User: The target is conjugal transfer protein TraD from Xanthomonadaceae.

Target sequence: MSKKKLLSERIKETEKHLLQLKAQEKLKVQKEKSRAAAAEKRQQFAQAWKLTREKDAHRKIQLGGIVIAVGADKLDPAELCGLLLTALRNLPADRLPALKEIGISYFEERKTARQTQ

Starting minibinder: SRAQFAFLARVILLALLPSGEEAAYWARRFTEARTEEEFDRVLEEARRRYPSLRSEDGEVLIRVLRKLWRAARREQ

The two are predicted to dock like this:
């Protein structure tokens, strides 16, 4: 066969190889963009999770502060849990205003005692 | 402290007694007790008047009340 036929076959093989390389490059760029987007999303979730944990920790510290302020920290954790469950089981909703009044009175009395010292 | 006990006792007794006035009265009675014997006499008197203090839940809450009373006494 002539050199023209052999040369034209080599040109087509080179063109096919170029198209394959271009396809590989597009796929690589697409994978890199997808990985970058996933990494950014993971970073956004990590930041949101950190803020949630910080809010949870603050709330726990506030609640623990109340336990200590009223002297209920003298109970071990199982005793405190039993107290709360048993008391709540026996306190219907219509007694919540009386509970609130007791709590306000205690913190007002505690505040006054500290100011006179 | 004794002041802390008085308020905790009111809350505990509010769960067991018919009214806030009764809870306040008996909390004062327990707070004024200075010995285990005085505490037991107050408790016995209250248990005769209120069936709730003889219940299973009443026994649990009274056990907590006594522990808190003992702790408040030690702080004096």
């Amino acid at each position: 066969m002539s050199k023209k036929k052999l040369l034209s076959e080599r040109i087509k093989e080179t063109e096919k190889h170029l198209l394959q390389l271009k396809a590989q490059e597009k796929l690589k760029v697409q994978k890199e963009k997808s990985r970058a987007a996933a990494a950014e999303k993971r970073q956004q979730f990590a930041q949101a999770w950190k803020l949630t944990r910080e809010k949870d920790a603050h709330r726990k510290i506030q609640l623990g502060g109340i336990v200590i302020a009223v002297g209920a920290d003298k109970l071990d954790p199982a005793e405190l849990c039993g107290l709360l469950l048993t008391a709540l089981r026996n306190l219907p909703a219509d007694r919540l205003p009386a509970l609130k009044e007791i709590g306000i009175s205690y913190f007002e009395e505690r505040k006054t005692a500290r100011q006179t010292q | 402290s004794r002041a802390q006990f008085a308020f905790l006792a009111r809350v505990i007794l509010l769960a067991l007694l018919p009214s806030g006035e009764e809870a306040a009265y008996w909390a004062r009675r327990f707070t004024e007790a200075r010995t285990e014997e005085e505490f037991d006499r107050v408790l016995e008197e209250a248990r005769r008047r209120y069936p709730s203090l003889r219940s299973e839940d009443g026994e649990v809450l009274i056990r907590v009340l006594r522990k808190l009373w003992r702790a408040a006494r030690r702080e004096q």

All structures and effects on binding are computed, reflecting a prediction model's judgment of the interface rather than any measurement.

What does Leu14→Lys do in the binder's first helix?

Model: It is predicted to bind far more weakly, so the starting design remains the baseline. Leu14 rests against target Arg95, Ala98 and Leu99, and its backbone hydrogen-bonds to Arg95. With lysine, the binder cannot be placed reliably, probably because this largely nonpolar patch accommodates a charge poorly.

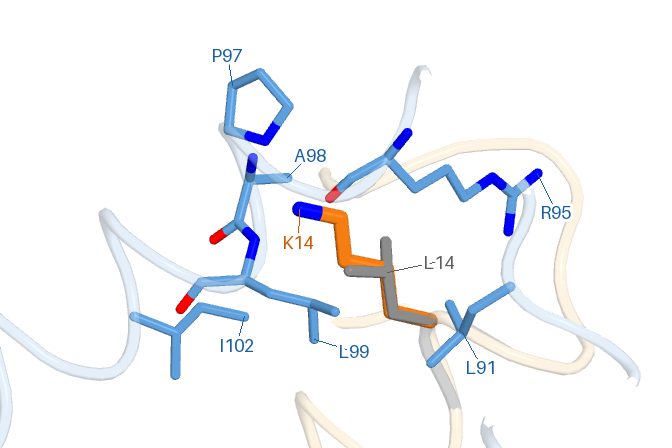
Leu14→Lys overlaid on the earlier pose near target Arg95, Ala98 and Leu99, with the old side chain gray, the new one orange and target residues blue. Only one of the repeated predictions is pictured each time, with dashes for its possible hydrogen bonds; the text follows the consensus of the predictions, so the two can differ.

User: What about Val11→Ala, one turn earlier?

Model: Predicted affinity is higher, and this becomes the baseline. Valine presses against target Leu99 and Ile102, whereas alanine only grazes them. The smaller side chain may let the helices settle closer, since binder Leu61 now reaches target Ala87.

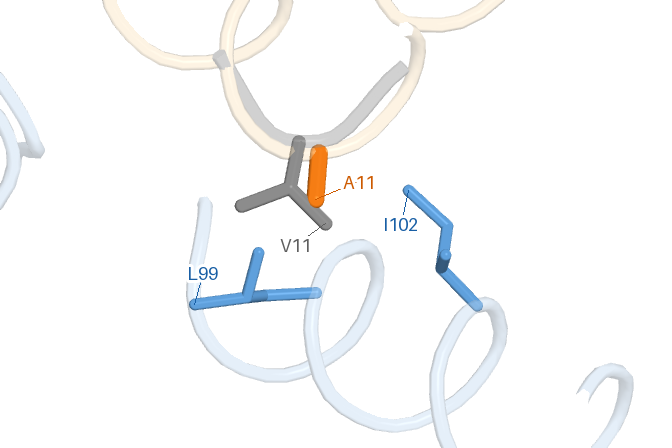
Val11→Ala beside target Leu99 and Ile102.

User: How does Ser1→Asn + Ala15→Leu + Lys67→Tyr + Ala71→Asp fare?

Model: It underperforms badly in silico. Leu15 adds contact with target Asn90 and Asp71 pairs with target Lys74, but Tyr67 gives up the salt bridge to target Glu79. Position 1 loses only a faint contact. Binder Ile12 and Leu61 leave target Leu83 and Ala87, suggesting that Leu15 props the interface open, though no edit is isolated.

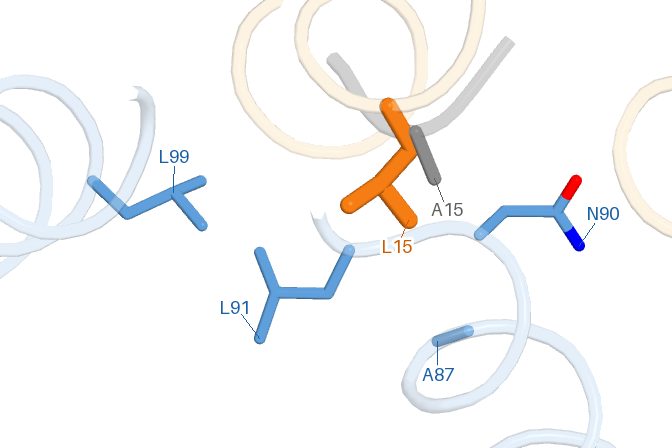
Ala15→Leu among target Ala87, Asn90 and Leu91.

User: And Phe7→Ala + Ala15→Lys + Leu17→Ile + Leu61→Phe?

Model: This set is predicted to be very harmful, leaving no dependable binding arrangement. It removes the ring lying on target Tyr106, puts a charge by target Ala87 and Leu91, and adds bulk by target Thr86. Any of these could contribute. Leu17 binds target Arg95 through its backbone, so its side chain may matter less.

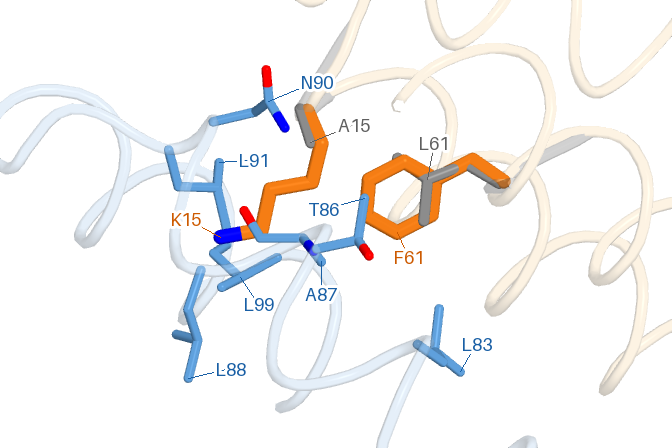
Ala15→Lys + Leu61→Phe overlaid on the earlier pose near target Thr86, Ala87 and Leu91.

User: What happens with Phe7→Asp + Arg10→Leu + Asp57→Ala + Ala71→Arg?

Model: Predicted affinity is much lower, again without a trustworthy pose. Ala57 cannot keep aspartate's salt bridge to target Arg89 or hydrogen bond to target Asn90, and Leu10 replaces an arginine lying on target Ile102. Asp7 and Arg71 would face like charges at target Glu109 and Lys74. These possible causes cannot be separated.

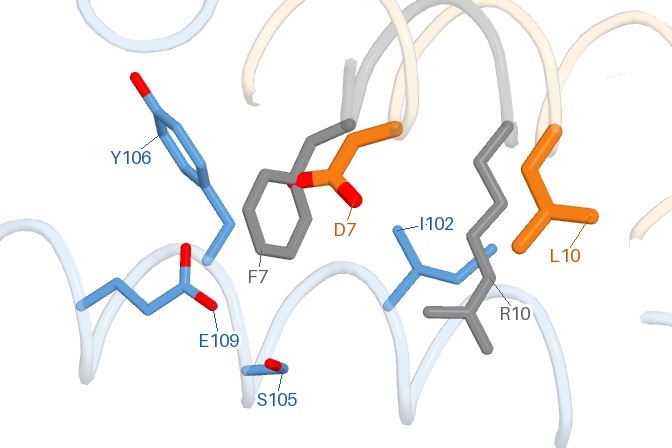
Phe7→Asp + Arg10→Leu near target Ile102, Tyr106 and Glu109.

User: What about Asp57→Lys + Val60→Met in the fourth helix?

Model: The pair is predicted to bind far worse. Lys57 still hydrogen-bonds to target Asn90, but the salt bridge to target Arg89 disappears. Met60 keeps target Thr86 and adds Gly82, while binder Leu61 loses target Ala87. Charge reversal, extra bulk or both may be responsible.

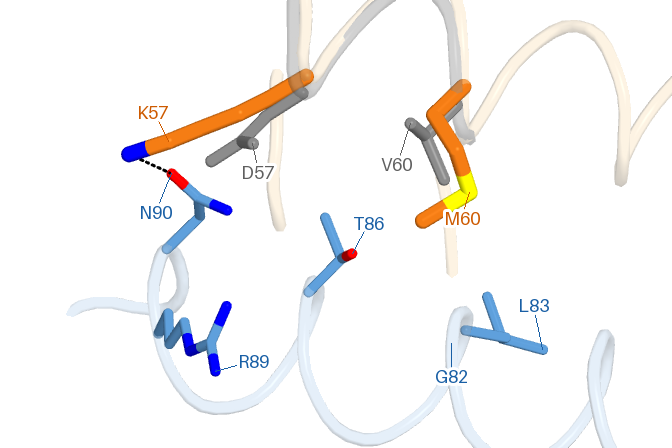
Asp57→Lys + Val60→Met facing target Gly82, Thr86, Arg89 and Asn90.

User: And Glu75→Gln, near that helix's end?

Model: It is predicted to be harmless but no improvement, so the baseline stands. The salt bridge to target Lys74 fades to a glancing contact, suggesting that this charge pair contributes little.

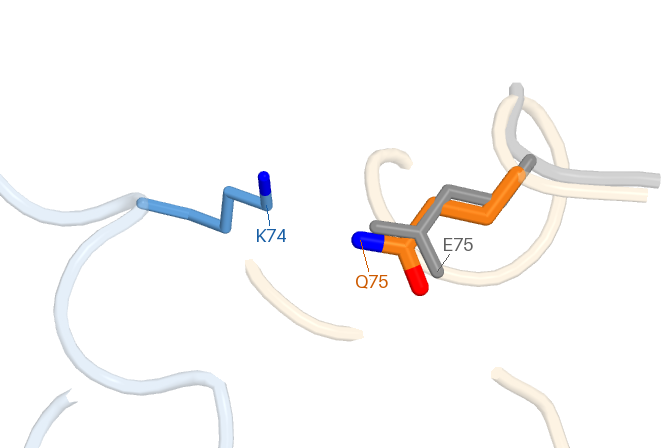
Glu75→Gln beside target Lys74.

User: How does Leu68→Tyr do in the same helix?

Model: It is predicted to bind much more weakly. Tyrosine retains leucine's contact with target Leu75 and hydrogen-bonds to the backbone of target Gly71 and Ala72. However, binder Ile12, Val64 and Lys67 lose packing against target Leu83, Leu75 and Glu79, respectively. Fitting the larger ring apparently costs more than the hydrogen bonds return.

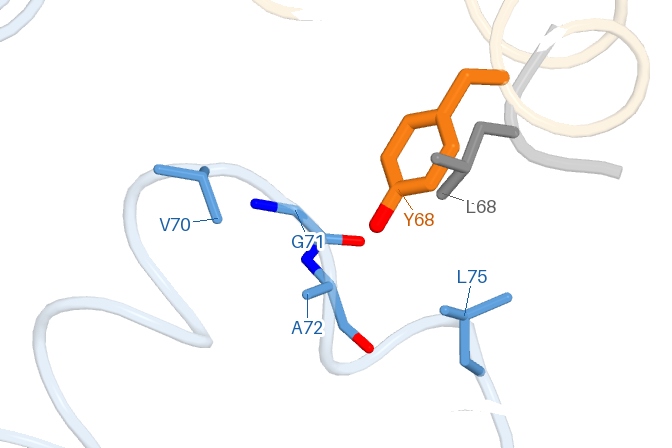
Leu68→Tyr near target Gly71, Ala72 and Leu75.

User: What comes of Leu14→Tyr + Ala15→Met?

Model: This trial underperforms in silico. Tyr14 preserves leucine's contacts, but Met15 loses target Leu91, and binder Leu61 loses target Ala87. Crowding at position 15 would fit the earlier leucine and lysine trials, although none changes it alone.

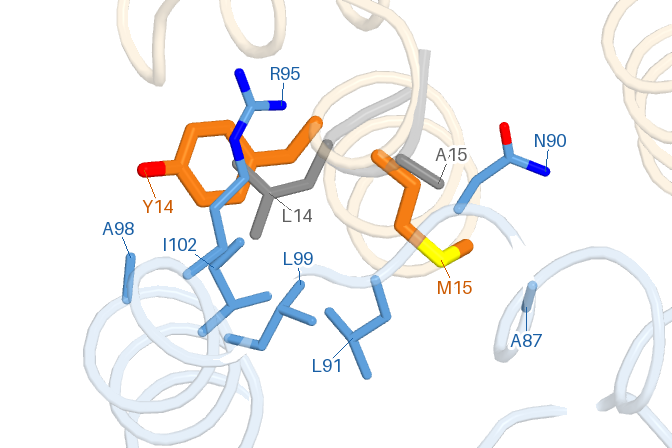
Leu14→Tyr + Ala15→Met near target Ala87, Leu91, Arg95 and Leu99.

User: And Leu16→Ile + Val64→Ala?

Model: The pair is predicted to bind more tightly, and both edits join the baseline. Neither residue at 16, in the first helix, makes a consistent target contact here. Ala64 keeps target Leu83 but releases Leu75, while binder Gln4 gains target Gly71. Trimming position 64 may allow a closer fit, though the credit belongs to the pair.

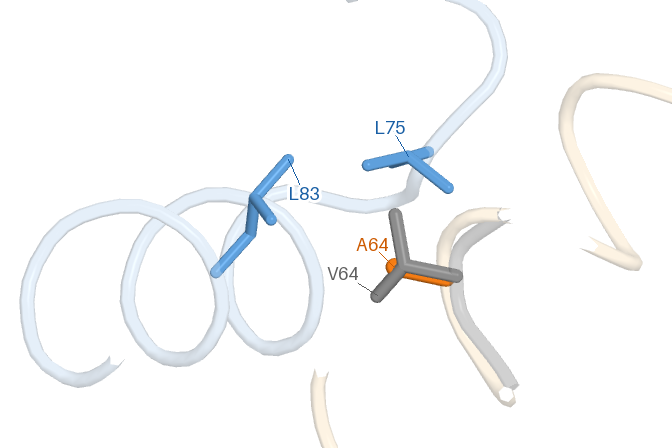
Val64→Ala beside target Leu75 and Leu83.

User: What does Ala11→Val + Glu75→Arg do?

Model: Predicted affinity is far lower. Val11 restores the fuller contact with target Leu99 and Ile102 that was less favorable earlier. Arg75 replaces the salt bridge with a positive charge beside target Lys74, and that repulsion may deepen the loss.

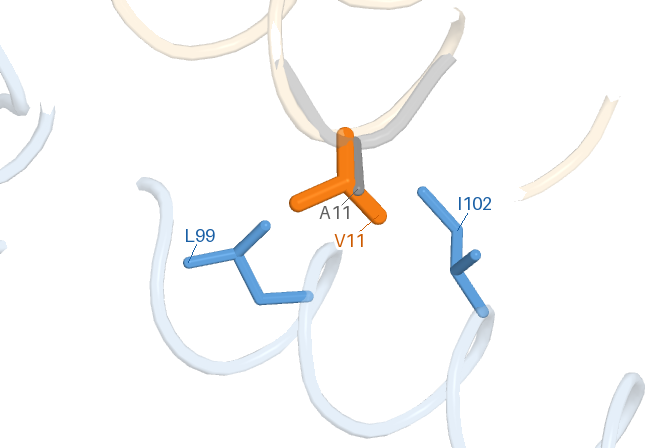
Ala11→Val beside target Leu99 and Ile102.

User: How about Ser19→Thr, in the loop after the first helix?

Model: Predicted affinity is about unchanged, so the baseline keeps serine. Both side chains merely brush target Arg95, and the added methyl group finds no new partner.

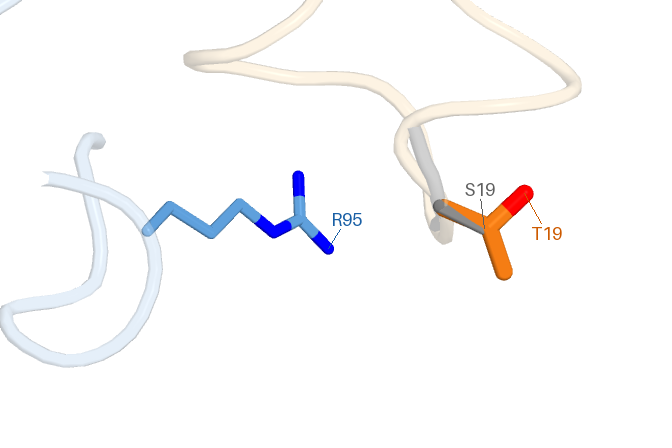
Ser19→Thr near target Arg95.

User: What about Phe7→Glu in the first helix?

Model: It is predicted to bind worse. Phenylalanine spans target Ser105, Tyr106 and Glu109, whereas glutamate packs against only Tyr106 and brings its negative charge near Glu109. Binder Gln4 also loses packing against Tyr106. Reduced coverage and repulsion probably both count.

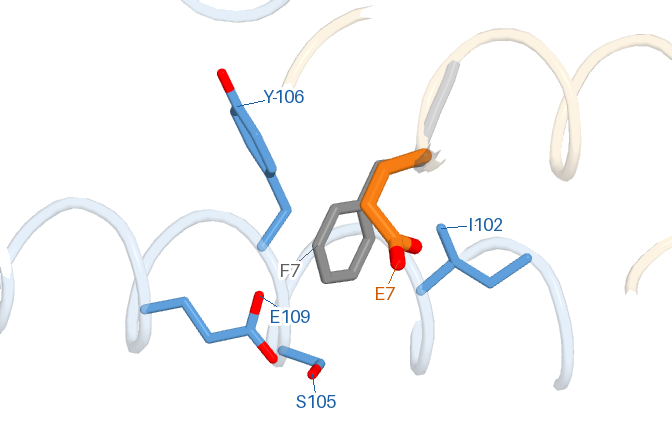
Phe7→Glu facing target Ser105, Tyr106 and Glu109.

User: And Phe7→Arg?

Model: This is also predicted to be harmful. Arginine touches target Tyr106 and forms a salt bridge with Glu109, yet binder Gln4 loses its hold on Tyr106 and binder Leu14 stops packing against target Arg95. Since either charge falls short, the broad aromatic face seems to be what matters.

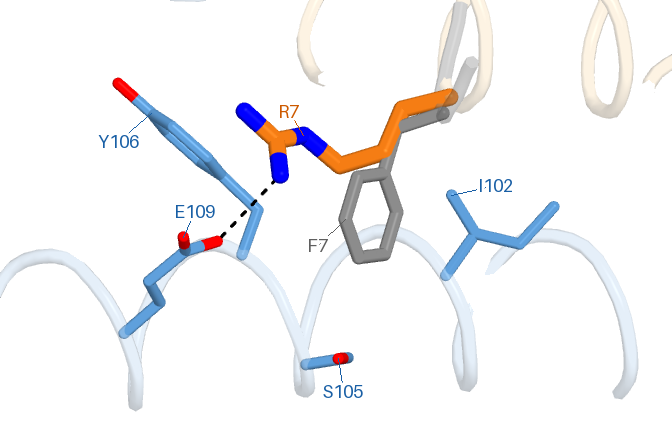
Phe7→Arg facing target Ser105, Tyr106 and Glu109.

User: How does Ala3→Leu + Ser19→Thr + Gly20→Val + Tyr25→Glu fare?

Model: It outperforms the baseline in silico, and all four edits carry forward. Two previously idle positions engage: Leu3 in the first helix meets target Tyr106 and Glu109, and Val20 in the second meets target Ala98. Thr19 still skims target Arg95, and position 25 stays off the interface. Binder Phe7 gains target Ile102, while Gln4 loses target Gly71 and its hydrogen bond to Tyr106. Wider nonpolar coverage plausibly explains the gain.

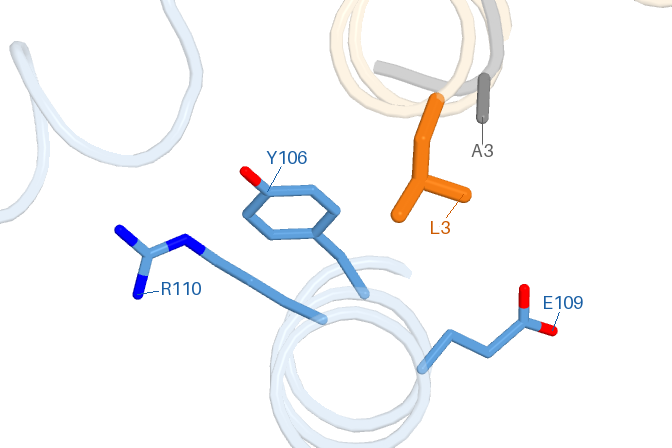
Ala3→Leu near target Tyr106, Glu109 and Arg110.

User: What happens with Thr19→Ser?

Model: The reversal is predicted to be neutral, and threonine stays. Either residue scarcely reaches target Arg95, so the preceding gain likely comes from among the other three edits.

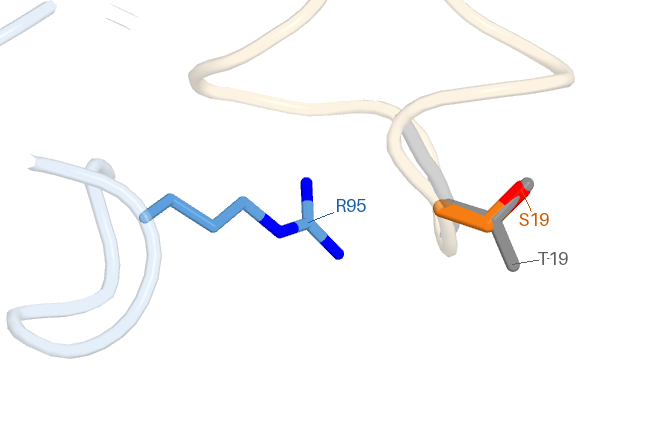
Thr19→Ser near target Arg95.

User: And Ala11→Glu?

Model: It is predicted to bind far more weakly. Glutamate contacts target Leu99 and Ile102 more fully than alanine and hydrogen-bonds to the backbone of target Gly103. Together with valine's result, this suggests that space is tight, with burial of a charge probably adding a penalty.

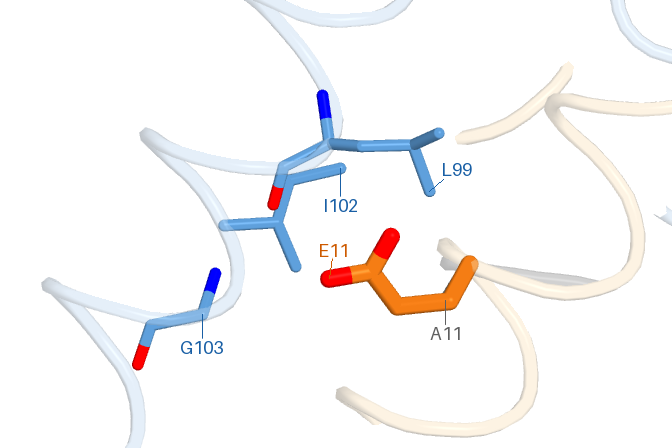
Ala11→Glu among target Leu99, Ile102 and Gly103.

User: What does Leu8→Lys do in the first helix?

Model: It underperforms sharply in silico. Lysine keeps leucine's contact with target Val70, hydrogen-bonds to that residue's backbone and reaches target Tyr106. Meanwhile, binder Leu3 loses Tyr106, and binder Gln4 loses target Ala69 and Val70. The charged chain seems to disrupt its neighbors' fit.

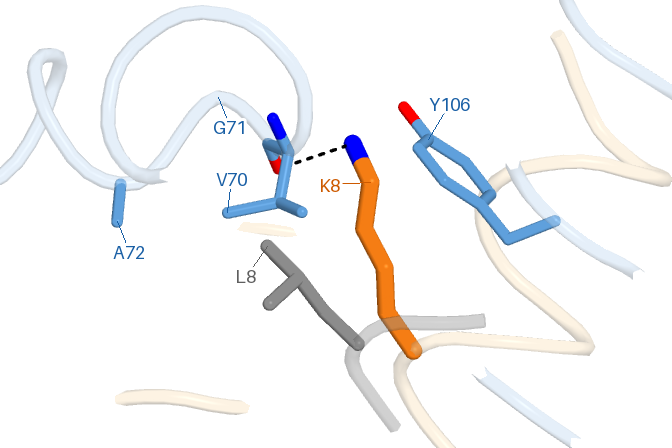
Leu8→Lys near target Val70 and Tyr106.

User: Which design is best overall, and what does this target want?

Model: The best carries Ala3→Leu + Val11→Ala + Leu16→Ile + Ser19→Thr + Gly20→Val + Tyr25→Glu + Val64→Ala. It is predicted to bind far better than the start, with a confidently modelled interface in which Ile16 also touches target Asn90.

Final sequence: SRLQFAFLARAILLAILPTVEEAAEWARRFTEARTEEEFDRVLEEARRRYPSLRSEDGEVLIRALRKLWRAARREQ

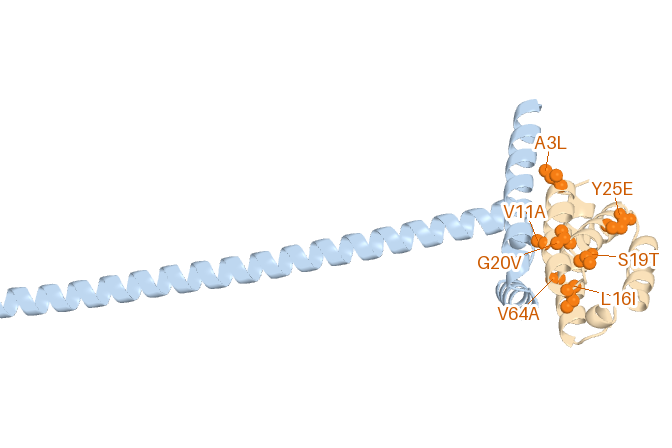
The final complex, with the target pale blue, the binder pale orange and side chains that differ from the start as orange spheres.

The predictions favor a close, mostly nonpolar fit through the binder's first and fourth helices. Single edits support aromatic Phe7 over target Tyr106, leucines at 8, 14 and 68 against target Val70, Leu99 and Leu75, and a small alanine at 11. Combined edits suggest, less firmly, alanines at 15 and 64, nonpolar side chains at 3 and 20, and Asp57 opposite target Arg89. Binder Gln4 and Lys67 retain polar links to target Ala69 and Glu79, and the backbone at 14, 17 and 18 holds target Arg95. Positions 19 and 75 tolerate conservative edits.

The predictions disfavor charges at binder positions 7, 8, 11 and 14, extra bulk at 11, 68 and probably 15, and new hydrogen bonds or salt bridges that come at the expense of neighboring packing.